The binder covers a mixed surface on an exonuclease domain-containing protein from Phycisphaerae: a cluster of acidic side chains, hydrophobic patches formed by methionine, phenylalanine and valine, and a loop bearing neighbouring arginines.

Target sequence: MQTSLIHDYKLGAIVDVETTGMNPRNGDEVVEIGIILFRYNAINHDGVEIVETYQGLREPTDPIPYGVIRVHGITDDMVRGKTLDYNKMESIFDRADFVVAHNKGFDYKFLEVLVPMSIDRPWKCSCFGIKWVKKHGLKNRRLGTLRDYFGIAHDEAHRALADCEVVLEALKRPRYLEELLK

Starting design, a 71-residue minibinder: SRERMKEAAKEALRAILENPEHFDELFAVHNSDEDNPDDFPDVLVEAIEEVAKSPEELELLQEMAYRLLKE

The two are predicted to dock like this:
Amino acid sequence: MQTSLIHDYKLGAIVDVETTGMNPRNGDEVVEIGIILFRYNAINHDGVEIVETYQGLREPTDPIPYGVIRVHGITDDMVRGKTLDYNKMESIFDRADFVVAHNKGFDYKFLEVLVPMSIDRPWKCSCFGIKWVKKHGLKNRRLGTLRDYFGIAHDEAHRALADCEVVLEALKRPRYLEELLK
Amino acid sequence: SRERMKEAAKEALRAILENPEHFDELFAVHNSDEDNPDDFPDVLVEAIEEVAKSPEELELLQEMAYRLLKE
């Protein structure tokens, strides 16, 4: 009898979006998405490696409100005529065993509209699924605080993907990945 | 509870309208390691809509909330 060798790795997808506002039910739309597909050793939660990334801009139906532009820096000129590669995004989510976002309640709702098959995967929250403050001593759970904690440089040209890289850096530590997945 | 979280958020948002330096108070609501439901962004949207009395106030609070969730 031949025993099949089973790889001990699994795949996760980190997603982050920038938007025109806070609620897709009010007509707010995604203007930028970043996705990192990564693999890791499922036995010890170590050996995190990037498999594939995606980044894209998207023109929304209505002009981007100035208040949100002041936060993420994405202007109407930057997104004019831009469209996303839905086949690429779907391919990434189809391979992922789970999806993770920082404040998943935000990104999940936008992804449900933008890439509906993505919600067929389990979703994890790197913001609330890891006890950053109480257990790990950070001052808060904000992405910017994590960025400073891990010493990660800003990349304003690719804000969504750069935010995914902060989450990836955290998950490279087996203790955080293990805590997220519990 | 969700209602307690919303009332705390509304209180913090009112403080921000009086003095934007009170942004740290909204941090405190989001900062807790206690169970925080996936619907916190929705709670925040509802709180903003209940507190804002003008388009100017709405825009300020939406900017600050977006910053909280995404920065």

All structures and binding effects described here are predicted, not measured. The binder meets the target through helices 2, 3 and 4 and the adjoining loops. Each variant makes one change to the parent, meaning the best design so far, and is compared with it.

Changing Asn31 to Met, in helix 2, comes out level with the parent in the prediction. Either residue rests against the target's Asn140 and hydrogen-bonds to its Arg141 through the binder's backbone. That bond needs no particular side chain, which may explain the tolerance. Asn31 stays.

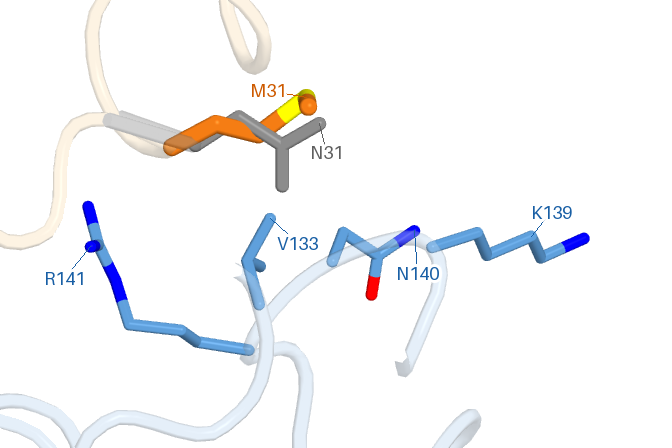
Asn31 to Met near target Asn140 and Arg141, with the old side chain gray, the new one orange and target residues blue. These views use one predicted model apiece and draw its polar contacts as dashes; the text goes by what most predictions agree on, which may be fewer bonds.

With Asp33 changed to Val, in the loop after helix 2, the design comes out ahead in the prediction. The aspartate's salt bridge to target Arg141 gives way to a nonpolar contact with target Phe128. Elsewhere, binder His30 settles against Arg141 and binder Glu59 gains a hydrogen bond to the backbone of target Gly67, while binder Glu71 loses its bridge to target Arg159. The benefit may come from this wider adjustment as well as from the valine's own contact. Val33 is carried forward.

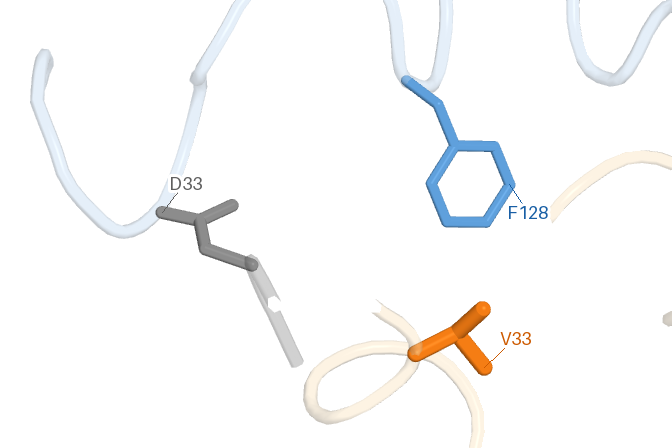
Asp33 to Val beside target Phe128, with the old binder laid onto the new pose.

Lys70 to Glu, in helix 4, comes out behind in the prediction. The lysine forms salt bridges with the target's Asp16 and Asp107 and a hydrogen bond to the backbone of its Val17. Glutamate still lies against target Phe106, but gives up those bonds and brings negative charge close to target Asp16, Glu18 and Asp107. Trading attraction for repulsion is the likely cost, and Lys70 is kept.

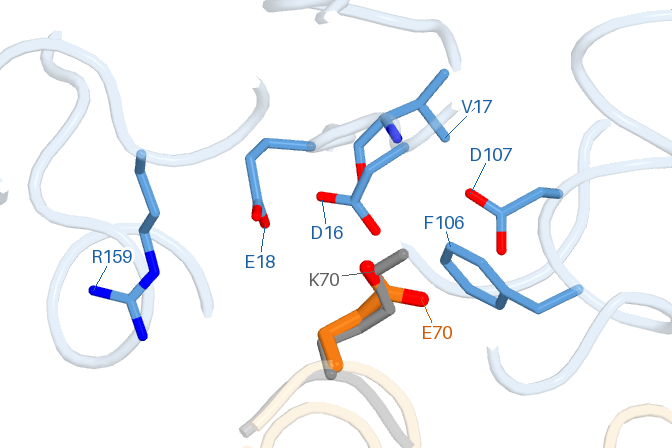
Lys70 to Glu among target Asp16, Val17, Glu18, Phe106 and Asp107.

The prediction is about even when Ala65, in helix 4, changes to Gly. Without the methyl group, the position only grazes target Met22. Binder Leu44 also loses touch with that methionine, while binder Leu69 gains contact with target Phe106. The alanine's small contact seems dispensable, though the parent retains it.

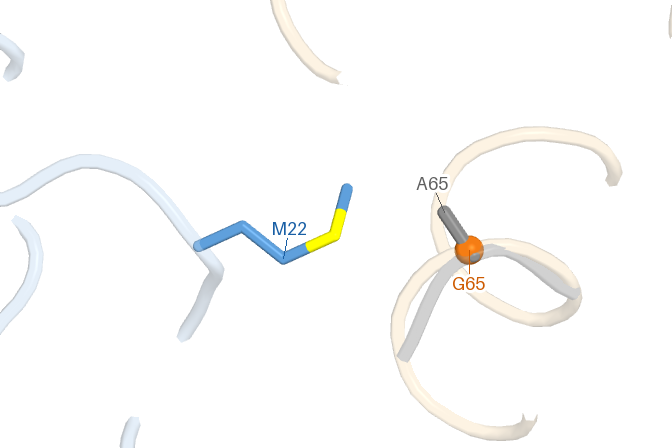
Ala65 to Gly next to target Met22.

Pro41 to Val, in helix 3, comes out neither ahead nor behind. Valine covers target Gly105 and Phe106 as proline does, suggesting that a compact nonpolar side chain serves here with or without the ring. Pro41 remains.

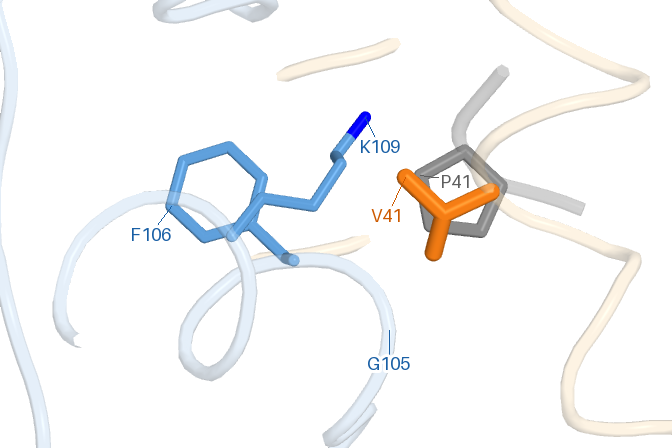
Pro41 to Val with target Gly105, Phe106 and Lys109.

In the loop after helix 2, Val33 to Ser ties with the parent in the prediction. Serine hardly reaches target Phe128, but neighbouring binder Glu34 now meets that ring and forms a salt bridge with target Lys131, perhaps compensating. Since a small polar residue does as well as valine, the earlier gain may owe more to removing aspartate than to adding a hydrophobic group. Val33 stays.

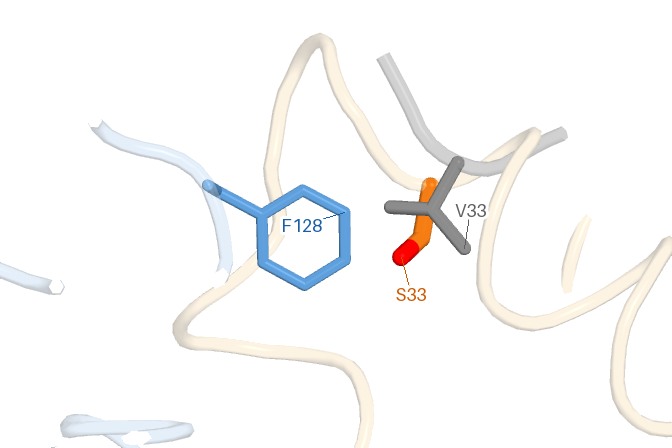
Val33 to Ser beside target Phe128.

A variant changing Val45 to Trp, in helix 3, comes out level. Both side chains lean on target Met22, and the much larger indole finds no additional partner. There appears to be room for bulk but no reward for it, and valine is retained.

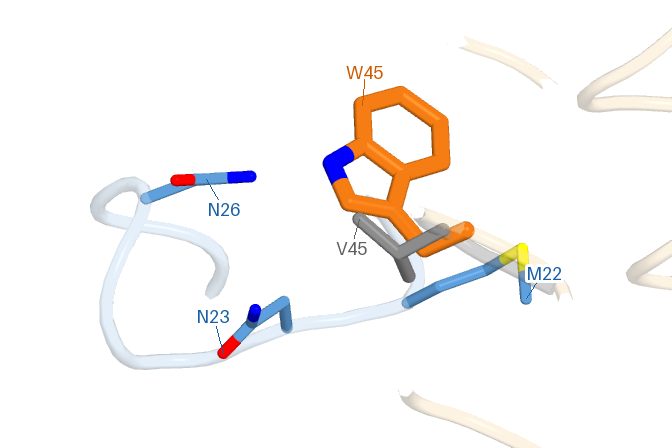
Val45 to Trp near target Met22, Asn23 and Asn26.

At the binder's C-terminus, Glu71 to Trp puts the design behind in the prediction. Glutamate touches target Val71 and pairs with the charge of target Arg142. Tryptophan keeps the backbone bond to target Gly144, lies against target Arg142 and His158, and adds hydrogen bonds to His158 and the backbone of target Leu143. These apparently fail to replace a negative charge beside an arginine, although binder Glu59 also loses its bonds to the target, which may contribute. Glu71 is kept.

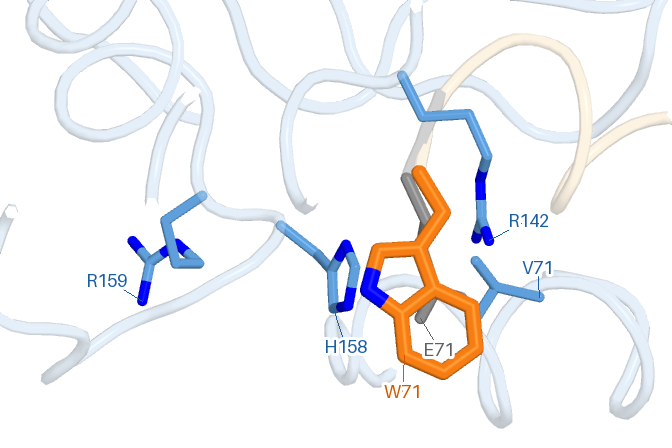
Glu71 to Trp among target Val71, Arg142, His158 and Arg159.

Changing Leu69 to Tyr, in helix 4, comes out behind in the prediction. Leucine sits against target Met22 while its backbone hydrogen-bonds to target Asn103. Tyrosine touches both, plus target Phe106, but that bond is absent, and binder His30 and Asn31 lose some contacts with the target's Lys139 to Arg141 stretch. The larger ring may disturb the seating of helix 2. The parent keeps leucine.

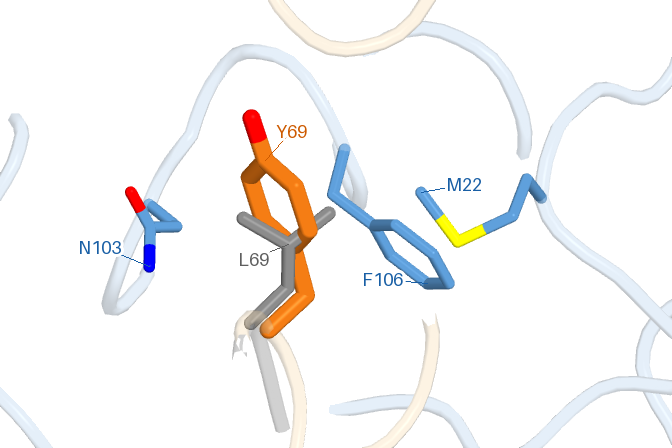
Leu69 to Tyr with target Met22, Asn103 and Phe106.

Glu49 to His, in helix 3, leaves the prediction essentially unchanged. Glutamate only brushes target Asn26, and histidine has no lasting partner on the target, so the position probably lies too far out to matter much. The change is not carried forward.

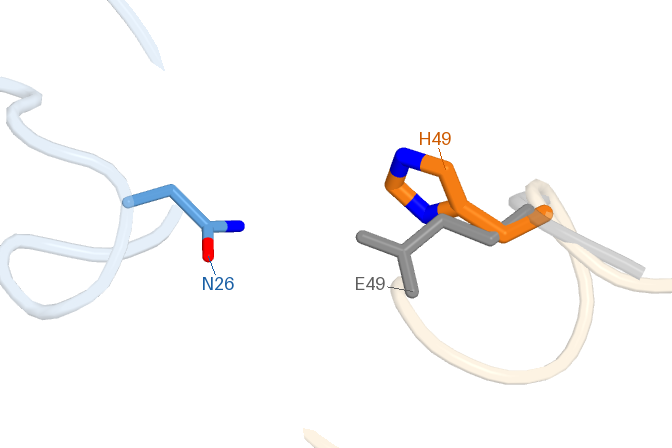
Glu49 to His near target Asn26.

With binder Tyr66 changed to Ile, in helix 4, the variant comes out even with the parent. Tyrosine hydrogen-bonds to target Glu18 and the backbone of target Thr19, and nestles among the target's Met22, Val68, Val71, His72 and Phe106. Isoleucine lacks those bonds and covers a smaller patch of target Gly21, Met22 and Val71. The contacts do not explain why so much can go without a predicted penalty. Tyr66 remains.

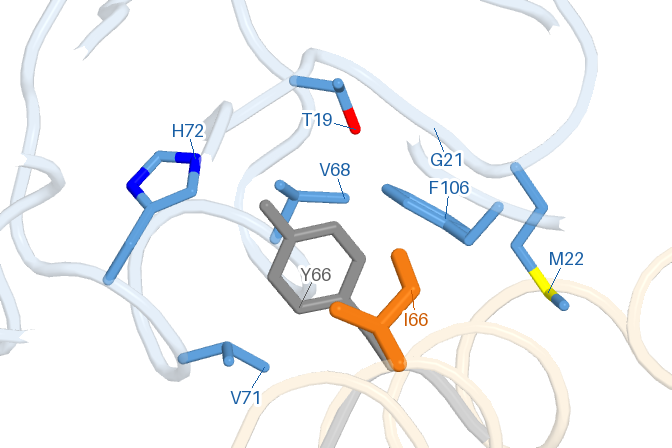
Binder Tyr66 to Ile among target Thr19, Gly21, Met22, Val71, His72 and Phe106.

Also in helix 4, Glu59 to Tyr comes out level in the prediction. Both residues hydrogen-bond to the backbone of target Gly67. Tyrosine exchanges the salt bridge to target Arg70 for closer packing against that glycine, plausibly an even trade. Glu59 stays.

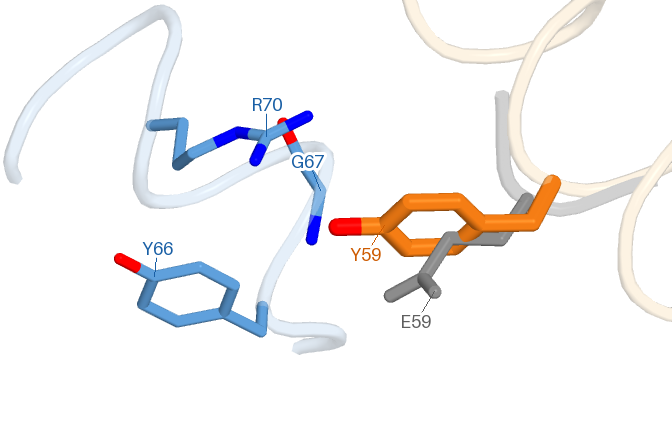
Glu59 to Tyr beside the target's Tyr66, Gly67 and Arg70.

When His30, in helix 2, changes to Gly, the design comes out behind in the prediction. Histidine hydrogen-bonds to target Asn103 and fits against target Phe128 and Arg141, linking separate target loops. Glycine leaves almost none of this, and binder Asn31 loses its contacts with target Lys139 and Asn140. The missing ring is the likely cause, though glycine may also loosen the helix. His30 is retained.

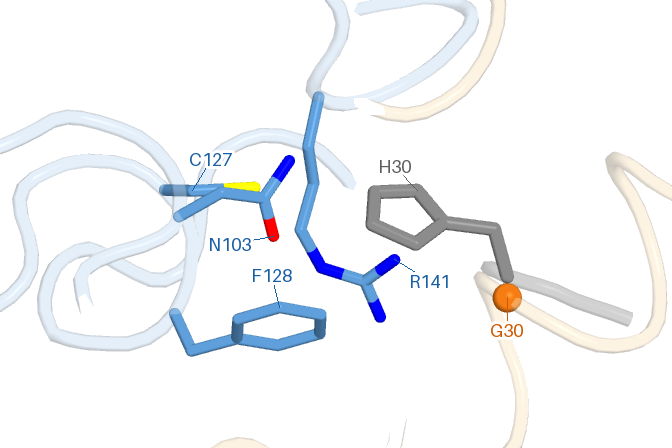
His30 to Gly among target Asn103, Cys127, Phe128 and Arg141.

Glu63 to Gln, in helix 4, ends in a predicted tie. Glutamine lies against target Gly67 and Arg70 just as glutamate does, but the salt bridge to Arg70 disappears, as does the one from binder Glu59. Charge pairing with this arginine therefore seems to add little. The parent is unchanged.

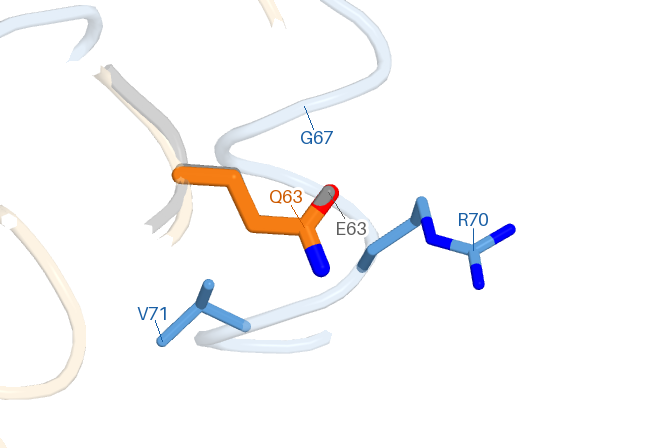
Glu63 to Gln near target Gly67, Arg70 and Val71.

Phe27 to Val, in helix 2, comes out ahead in the prediction. Phenylalanine rests on target Arg142, whereas valine touches both Arg142 and target Asn140. Binder Phe23 now reaches that arginine too, and the backbone of binder Arg67 hydrogen-bonds to it. The smaller side chain may let the binder sit more snugly against this loop. Val27 is carried forward.

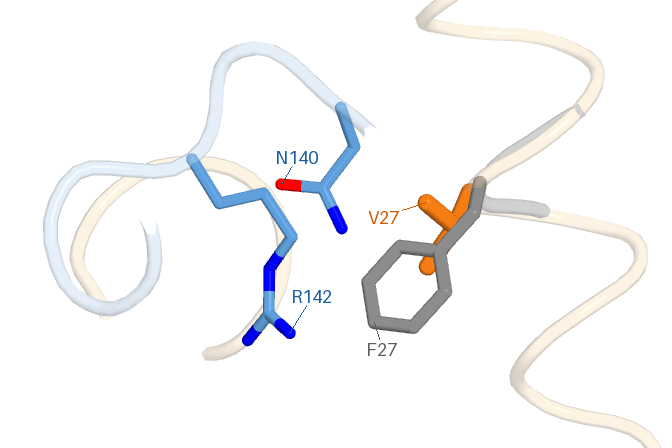
Phe27 to Val beside target Asn140 and Arg142.

The best design overall combines Asp33 to Val with Phe27 to Val. It comes out far ahead of the start in the prediction, and its interface is modelled with confidence.

Final sequence: SRERMKEAAKEALRAILENPEHFDELVAVHNSVEDNPDDFPDVLVEAIEEVAKSPEELELLQEMAYRLLKE

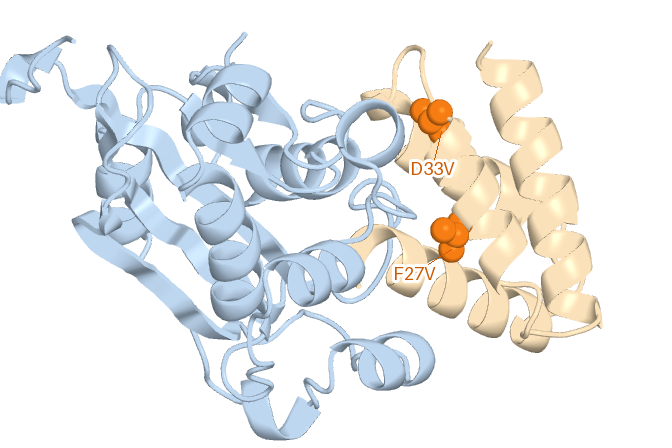
The final complex, with the target pale blue, the binder pale orange and the changed side chains, Val27 and Val33, as orange spheres.

Against this target, the predictions favor a binder with a positive side chain at position 70, facing target Asp16 and Asp107, and a negative one at 71, near target Arg142 and Arg159. They also favor histidine at 30 to span target Asn103, Phe128 and Arg141, leucine at 69 against target Met22, a compact valine at 27 beside the arginine loop, and a small uncharged residue, valine or serine, at 33.

The choices to avoid in the binder are acids at 33 and 70, the bulky aromatics tried at 27, 69 and 71, and glycine at 30. Binder positions 31, 41, 45, 49, 59, 63, 65 and 66 each tolerate the one replacement tried, with no clear predicted gain or loss.